# Substitutions in an antibody Fv against a bacterial metallothionein

A phenylalanine, next to a tyrosine on a target loop, lay among the heavy-chain CDR-H2 side chains of the starting antibody Fv. The target was a bacterial metallothionein, a small, cysteine-rich metal-binding protein. All structures and effects on binding described here were computed, and none was measured.

Target sequence: MVDIVLESTIKCPSCGHQKTETMPTDSCQYFYECESCHVLLKPKHGDCCVFCSYATVPCPPIQQGSGCCAPGP

Starting Fv: VH: QVQLVQSGAEVKKPGASVKVSCKASGYTFTYHPISWVRQAPGQGLEWMGVIDSFNSAEYAQKLQGRVTMTTDTSTSTAYMELRSLRSDDTAVYYCARLTPRGMDVWGQGTTVTVSS VL: DIQMTQSPSSLSASVGDRVTITCRASEDIYDKLSWYQQKPGKAPKLLIYAADDLYTGVPSRFSGSGSGTDFTLTISSLQPEDFATYYCQQMYDKITFGQGTKLEIK

Structure prediction before any mutation:
Amino acid sequence: MVDIVLESTIKCPSCGHQKTETMPTDSCQYFYECESCHVLLKPKHGDCCVFCSYATVPCPPIQQGSGCCAPGP
Amino acid sequence: QVQLVQSGAEVKKPGASVKVSCKASGYTFTYHPISWVRQAPGQGLEWMGVIDSFNSAEYAQKLQGRVTMTTDTSTSTAYMELRSLRSDDTAVYYCARLTPRGMDVWGQGTTVTVSS
Amino acid sequence: DIQMTQSPSSLSASVGDRVTITCRASEDIYDKLSWYQQKPGKAPKLLIYAADDLYTGVPSRFSGSGSGTDFTLTISSLQPEDFATYYCQQMYDKITFGQGTKLEIK
Repeated sequence: MVDIVLESTIKCPSCGHQKTETMPTDSCQYFYECESCHVLLKPKHGDCCVFCSYATVPCPPIQQGSGCCAPGP
Repeated sequence: QVQLVQSGAEVKKPGASVKVSCKASGYTFTYHPISWVRQAPGQGLEWMGVIDSFNSAEYAQKLQGRVTMTTDTSTSTAYMELRSLRSDDTAVYYCARLTPRGMDVWGQGTTVTVSS
Repeated sequence: DIQMTQSPSSLSASVGDRVTITCRASEDIYDKLSWYQQKPGKAPKLLIYAADDLYTGVPSRFSGSGSGTDFTLTISSLQPEDFATYYCQQMYDKITFGQGTKLEIK
């Protein structure tokens, strides 16, 4: 596994607006408000975070293989 | 052990508010949102909403305007506040960890009784 | 909101019986359905997710099937500890539960 990528470009599925975000390193972000159309995004079914669903790079816990999508513990 | 521990039972009068806490342990709190579900006596389960660690929430339409969910990541605790209580808000209130597979870990439940 | 209708509302069965509970969604929810077991005074427990996948630690006598709008939970050989109330739950759009099916000892 290479170094964690923190920047990810999210594309709003409703209006197409794109923004590059710096993702939190220790969190799986579930909700995201599009700054253009103000729709509240949530992950597609089966995904654990909005970056996994709509962005170029998944959230950092997923990149590390230890994240919110993994079965418990 | 993955565990959600809720605050104790509450007795309230109509018109009051109640705030229930849900403390998580045994996992990384910021990896999963918390869902709240209630169950009136002898009735089925009713979803109330879901809150993430950035304090963004989605609420059930029926409760929109009366419920507020929050989190405190420094204490790994989620909160649900229900305002303008009515007698039909009498229920057991559960928090549960939400995953793409469903609600896999539940709190023990908090009984809220609303009576005059 | 997506409505979930369970059938039957209650049933009585004996240890060793094969039991089938159904759940119908008011619109296509694909395979986004979970089943929960709840005993009196206790929180629900997740049994099945994605319509037919067993959650960790759930006995293999439990199985799920279906997709779209019609789903089934089957217990192949009922055990004493299986007497409980069962709920289906969709998570395709928000979350809604079925009204529950109470399974009682005959």

Residues are numbered sequentially along each chain, without a standard antibody numbering scheme. The starting Fv was the first running best.

Variant 1. Heavy-chain T28S shortened a CDR-H1 threonine that only grazed target Asp26. With it in place, the binder was predicted to match the running best. Serine made no lasting target contact, so the lost methyl group had probably contributed little. Thr28 stayed.

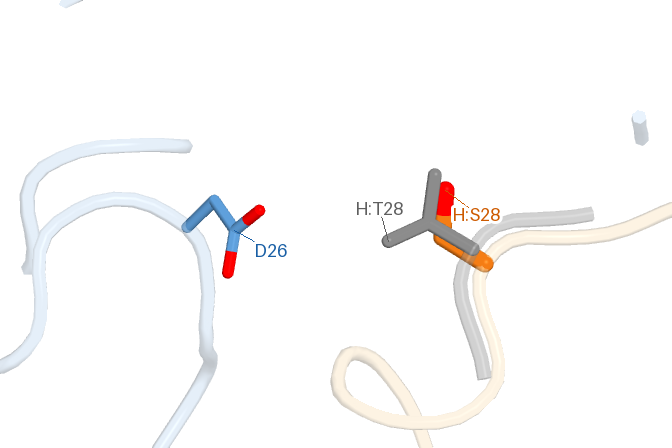
Heavy-chain T28S near target Asp26, with the old side chain gray, the new one orange and target residues blue. These views use one predicted model apiece and draw its polar contacts as dashes; the text counts only contacts that most of the models share.

Variant 2. Light-chain K32Y replaced a CDR-L1 lysine that rested against target His45. The complex was predicted to be more stable, and this variant became the running best. Tyrosine also lay against His45. An uncharged side chain may suit the imidazole better than a flexible, positive one, although the contact partner was unchanged.

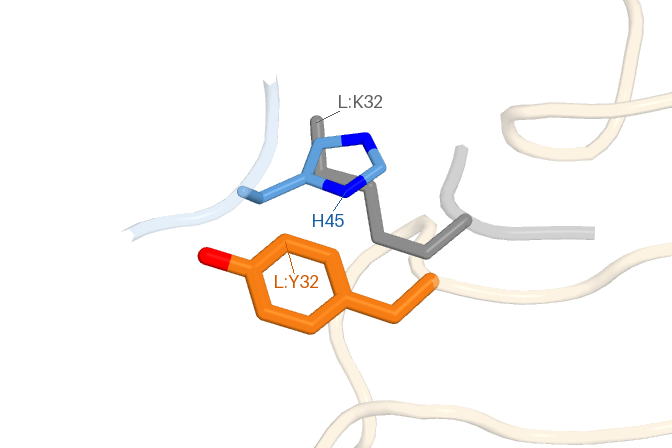
Light-chain K32Y beside target His45.

Variant 3. Heavy-chain F54L + light-chain Y32S changed a CDR-H2 phenylalanine touching target Pro24, Ser27 and Gln29, and the tyrosine against target His45. Predicted affinity improved, making this the running best. Leucine kept only Gln29, serine both touched and hydrogen-bonded to His45, and heavy-chain Val50 reached target Tyr30. A short hydroxyl side chain may fit the imidazole well, but neither substitution was tested alone.

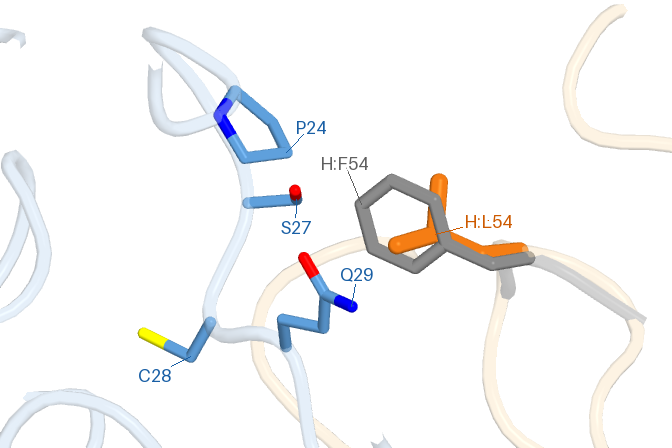
Heavy-chain F54L with target Pro24, Ser27, Cys28 and Gln29.

Variant 4. Heavy-chain Y31W + light-chain S32T enlarged a CDR-H1 tyrosine lying against target Cys28, Pro61, Ser66 and Cys68, and the serine bonded to target His45. The modelled binder performed about as well as the running best, which was retained. Tryptophan kept the tyrosine's partners and added target Gly67, while threonine touched His45 without the hydrogen bond. The effects may have been negligible or may have cancelled.

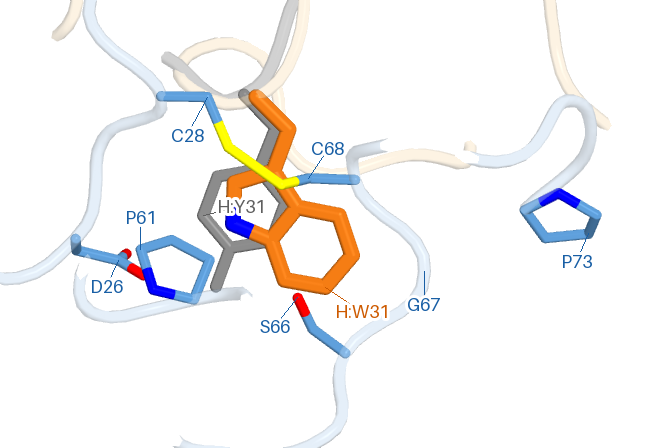
Heavy-chain Y31W among target Cys28, Pro61, Ser66, Gly67 and Cys68.

Variant 5. Heavy-chain D52Y + light-chain D31T removed two aspartates. The first, in CDR-H2, touched target Tyr30 and Phe31 and hydrogen-bonded to the Phe31 backbone; the second hydrogen-bonded to target His45. The complex was predicted to be far less stable, and the pair was dropped. No reliable binding pose emerged. A bulky ring probably could not replace a short carboxylate reaching the backbone, though the light-chain change may also have mattered.

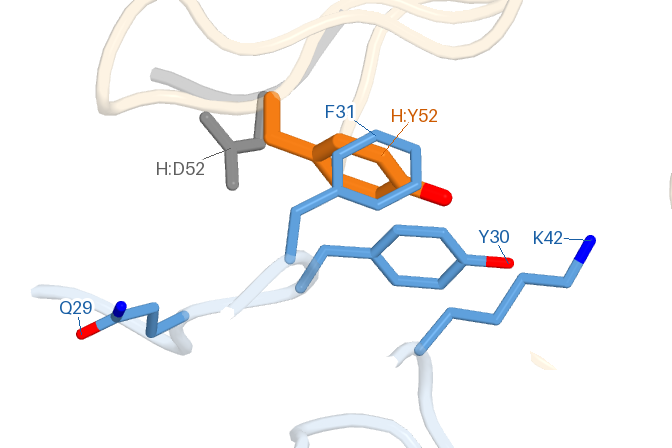
Heavy-chain D52Y, overlaid on the running best's pose, with target Gln29, Tyr30, Phe31 and Lys42.

Variant 6. Heavy-chain A57T + R97L altered a CDR-H2 alanine at the fringe of target Phe31 and Leu40, and a CDR-H3 arginine that brushed target Pro71 and Gly72. Predicted affinity fell, so neither was kept. Threonine remained marginal, leucine had no stable target contact, and heavy-chain Val50 lost target Tyr30. The arginine may have helped shape CDR-H3, but such light contacts did not explain the decline.

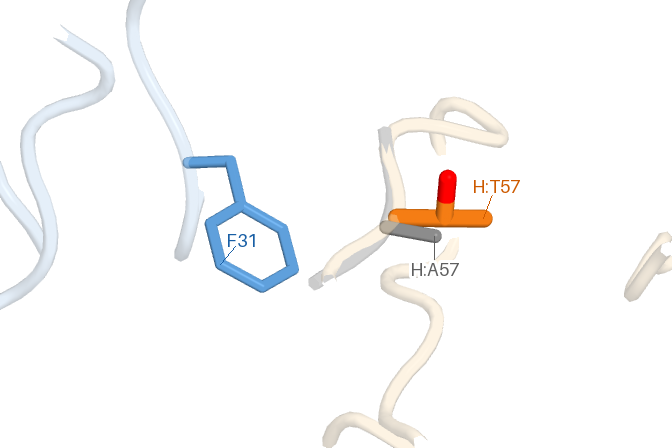
Heavy-chain A57T near target Phe31.

Variant 7. Heavy-chain L54M + T99F replaced the leucine against target Gln29 and a CDR-H3 threonine with no persistent target contact. The binder was predicted to match the running best, and the pair was set aside. Methionine touched target Pro24 and Gln29, and phenylalanine reached target Pro71. Heavy-chain Tyr31 and His32 formed hydrogen bonds to the backbone of target Cys69 and Ala70, respectively, and His32 traded packing against Cys68 for Cys69. These new contacts brought no apparent net benefit.

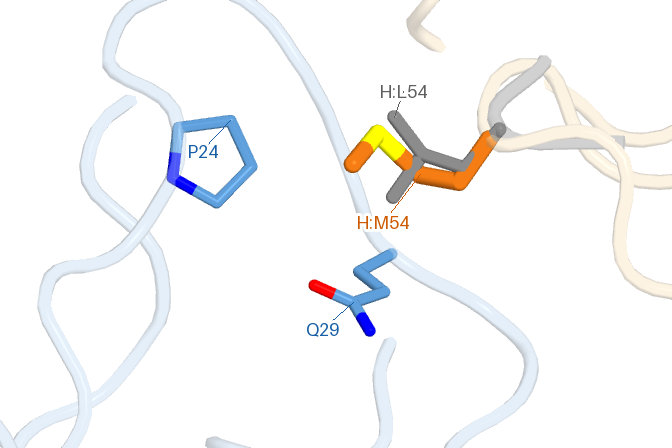
Heavy-chain L54M with target Pro24 and Gln29.

Variant 8. Heavy-chain T99V changed that same uninvolved threonine on its own. Modelled stability was about as before, and the running best stood. Valine, similar in shape but nonpolar, met target Pro71, while light-chain Ser32 lost its packing against target His45. The small hydrophobic contact was apparently not enough by itself.

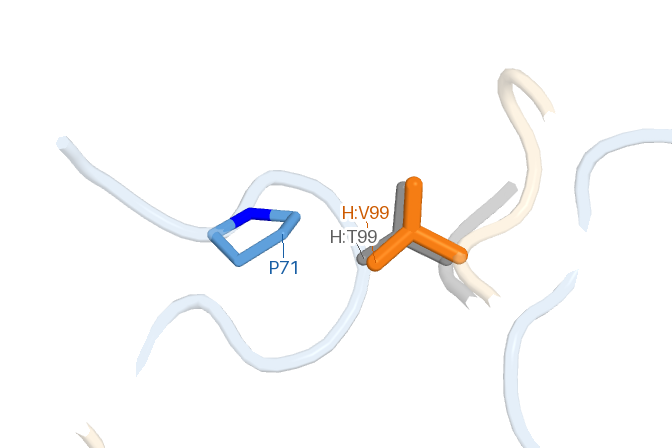
Heavy-chain T99V beside target Pro71.

Variant 9. Heavy-chain L98F enlarged a CDR-H3 leucine that lay against target Tyr30. Predicted affinity was essentially unaltered, so Leu98 stayed. Phenylalanine kept the contact, but heavy-chain Val50 lost Tyr30 and light-chain Ser32 no longer nestled against target His45. Either an aliphatic or an aromatic group seemed able to cover the tyrosine ring.

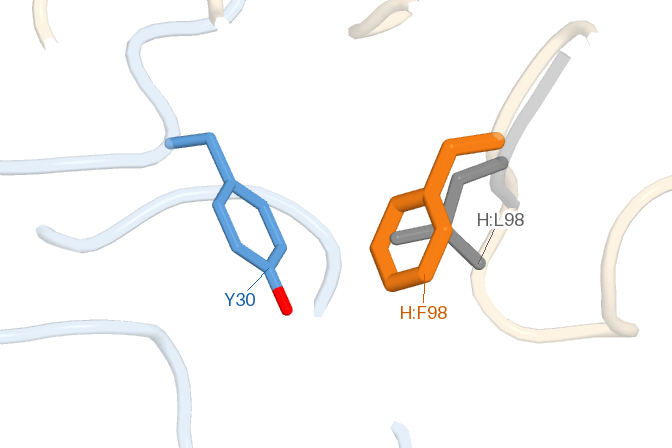
Heavy-chain L98F against target Tyr30.

Variant 10. Heavy-chain P100V + light-chain D93S replaced a CDR-H3 proline touching target Gly46, Cys48 and Cys69, and a CDR-L3 aspartate salt-bridged to target Lys42. The binder was predicted to fall far short of the running best and was discarded. It adopted a different pose, with valine against target Glu33 and Leu40 and serine just skimming target Tyr30. Losing the proline's rigidity, the charge pair or both could have unseated it.

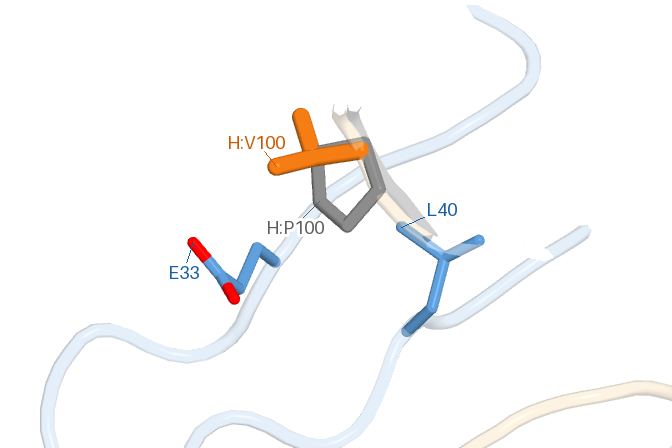
Heavy-chain P100V with target Glu33 and Leu40, the running best overlaid on the variant's pose.

Variant 11. Heavy-chain E58I replaced a CDR-H2 glutamate that lay against target Phe31 and formed a salt bridge with target Lys42. The computed complex was much less stable, and Glu58 was retained. Isoleucine touched Phe31 and target Leu40 but could not pair with the lysine, and heavy-chain Val50 lost target Tyr30. As a lone substitution, it suggested that the charge pair was worth far more than extra hydrophobic contact.

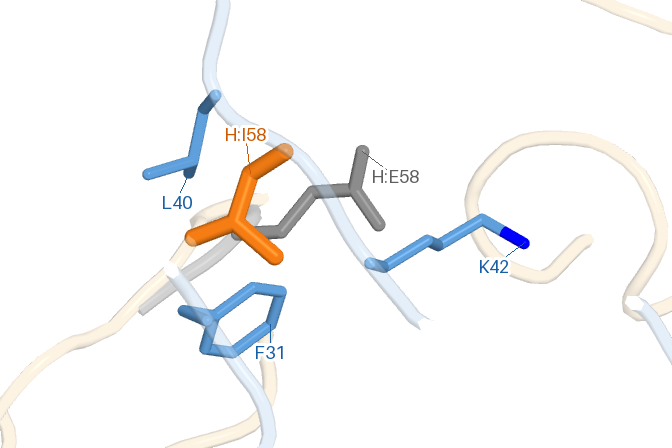
Heavy-chain E58I with target Phe31, Leu40 and Lys42.

Variant 12. Heavy-chain D52L + light-chain K94S changed the aspartate that touched target Tyr30 and Phe31 and bonded to the Phe31 backbone, plus a CDR-L3 lysine at the edge of target Lys42. Predicted affinity dropped sharply, and the variant was rejected. It had no dependable pose. Leucine is close to aspartate in size, but its side chain cannot hydrogen-bond. Together with variant 5, this pointed to a need for Asp52, though both variants carried a second substitution.

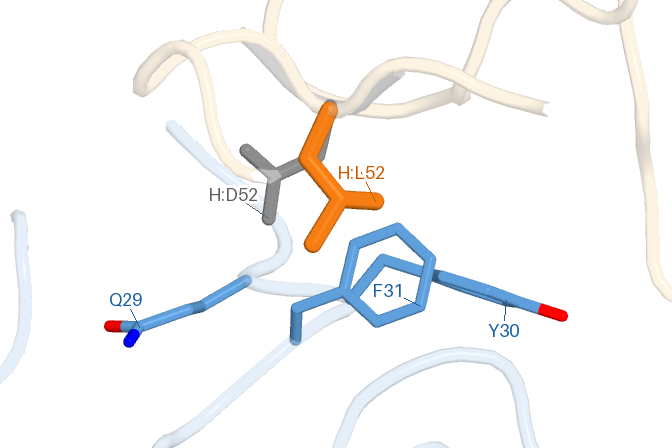
Heavy-chain D52L, overlaid on the running best's pose, with target Gln29, Tyr30 and Phe31.

Variant 13. Heavy-chain S56G + light-chain S32H replaced a CDR-H2 serine against target Phe31 and the serine hydrogen-bonded to target His45. The binder was predicted to underperform the running best by a wide margin, so both serines stayed. Its placement on the target was uncertain. Glycine may have loosened CDR-H2 and uncovered Phe31, or histidine may have paired poorly with His45. Bulk alone was an unlikely cause, since tyrosine had been accepted at light-chain position 32.

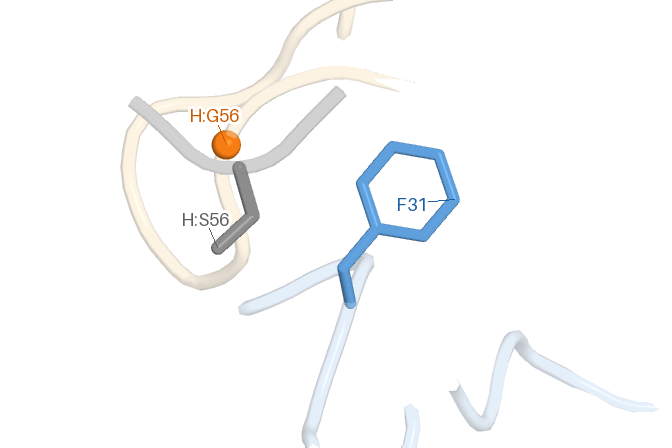
Heavy-chain S56G, overlaid on the running best's pose, beside target Phe31.

Variant 14. Heavy-chain D104G removed a CDR-H3 side chain that made only glancing contact with target Pro71. The complex was predicted to be about as stable as before, and the substitution was not adopted. Glycine had no consistent target contact, suggesting that the aspartate added little in this background.

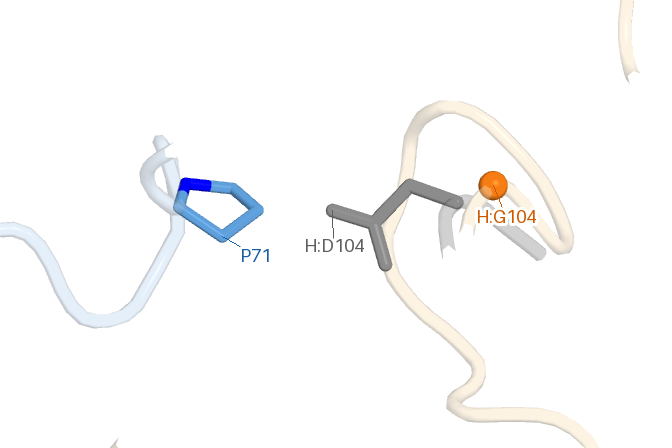
Heavy-chain D104G near target Pro71.

Variant 15. Heavy-chain Y31F took the hydroxyl from the tyrosine against target Cys28, Pro61, Ser66 and Cys68. Computed affinity hardly changed, and Tyr31 remained. Phenylalanine kept all the same partners. Along with the tryptophan of variant 4, this implied that the patch was served by an aromatic surface and did not need the hydroxyl.

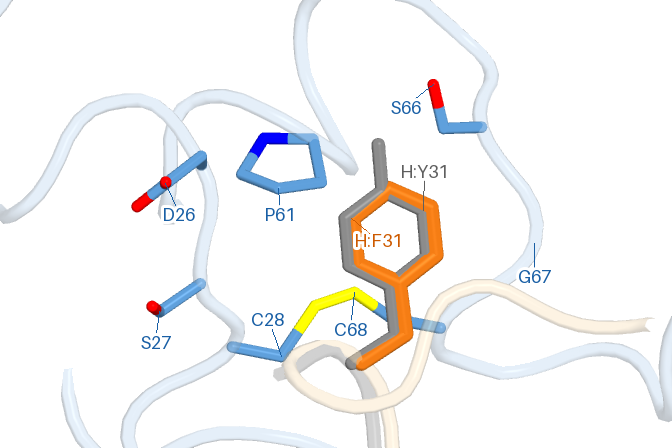
Heavy-chain Y31F among target Cys28, Pro61, Ser66 and Cys68.

Variant 16. Heavy-chain T28I replaced a threonine that had no regular target contact in the running best. The binder was predicted to perform on a par with it, and Thr28 stayed. Isoleucine also failed to engage the target. As with serine earlier, the position seemed too peripheral to matter.

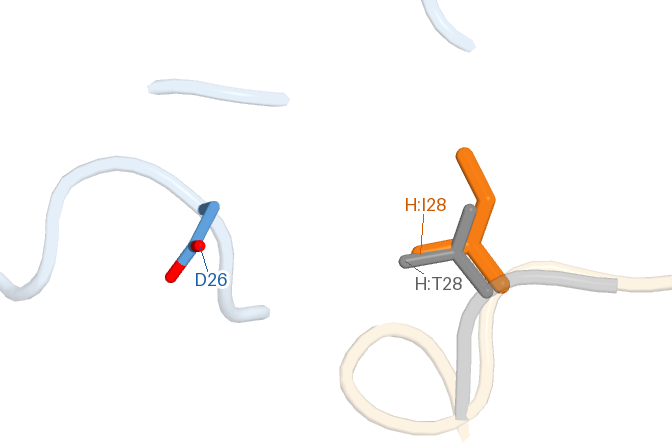
Heavy-chain T28I near target Asp26.

Variant 17. Heavy-chain L98F + T99V changed both the leucine against target Tyr30 and the neighboring threonine, which lacked a steady partner. The complex was predicted to be more stable, and this became the running best. Phenylalanine covered Tyr30 and valine met target Pro71. Heavy-chain Tyr31 and His32 gave up packing against target Cys68 and hydrogen-bonded to the backbone of Cys69 and Ala70, respectively, while heavy-chain Val50 lost Tyr30. Neither substitution had helped alone, so they probably cooperated in seating CDR-H3. The new backbone bonds were not a sufficient explanation, because variant 7 had them too.

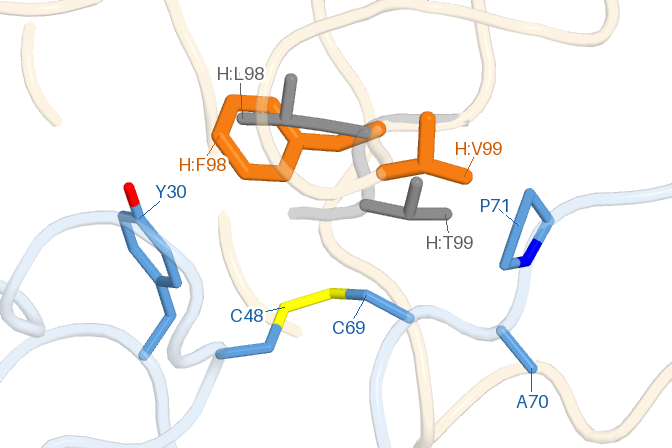
Heavy-chain L98F + T99V with target Tyr30, Cys48, Cys69, Ala70 and Pro71.

Variant 17 was the best design overall, carrying heavy-chain F54L + L98F + T99V and light-chain K32S. It was predicted to bind far better than the starting Fv, with a confidently modelled interface.

Final Fv: VH: QVQLVQSGAEVKKPGASVKVSCKASGYTFTYHPISWVRQAPGQGLEWMGVIDSLNSAEYAQKLQGRVTMTTDTSTSTAYMELRSLRSDDTAVYYCARFVPRGMDVWGQGTTVTVSS VL: DIQMTQSPSSLSASVGDRVTITCRASEDIYDSLSWYQQKPGKAPKLLIYAADDLYTGVPSRFSGSGSGTDFTLTISSLQPEDFATYYCQQMYDKITFGQGTKLEIK

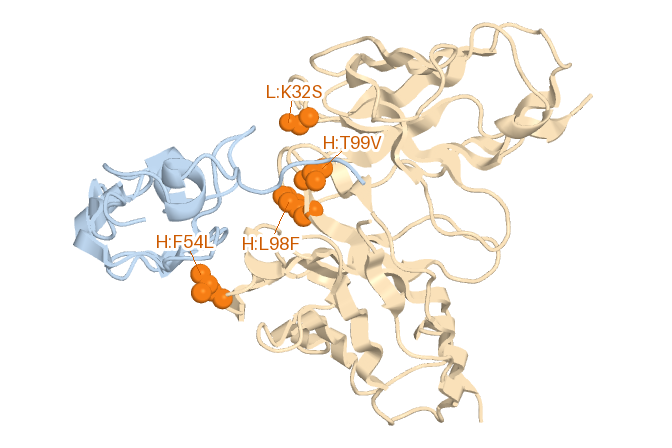
The final complex, with the target pale blue, the binder pale orange and side chains that differ from the start as orange spheres.

## What the target wanted from a binder

The predictions favored acidic and small side chains around target Tyr30, Phe31 and Lys42. Heavy-chain Asp52 bonded to the backbone of both aromatic residues in the final model, heavy-chain Ser56 lay against Phe31, and heavy-chain Glu58 and light-chain Asp93 paired with Lys42. The evidence was clearest for Glu58, the only one of these changed alone.

Elsewhere, they favored an aromatic ring at heavy-chain position 31, leucine or methionine at heavy-chain 54, and a neutral hydroxyl-bearing residue, such as serine, at light-chain 32 facing target His45. In CDR-H3, they favored Phe98 and Val99 together against target Tyr30 and Pro71, with Arg97 and Pro100 retained. Arg97 ended up bonded to the backbone of target Ala70 and Gly72.

The predictions argued against hydrophobic replacements at heavy-chain 52 and 58 and, less certainly, against disturbing heavy-chain Ser56, Pro100 or light-chain Asp93. Changes at heavy-chain 28 and 104 offered no computed gain, and added contact alone was a poor guide to improvement.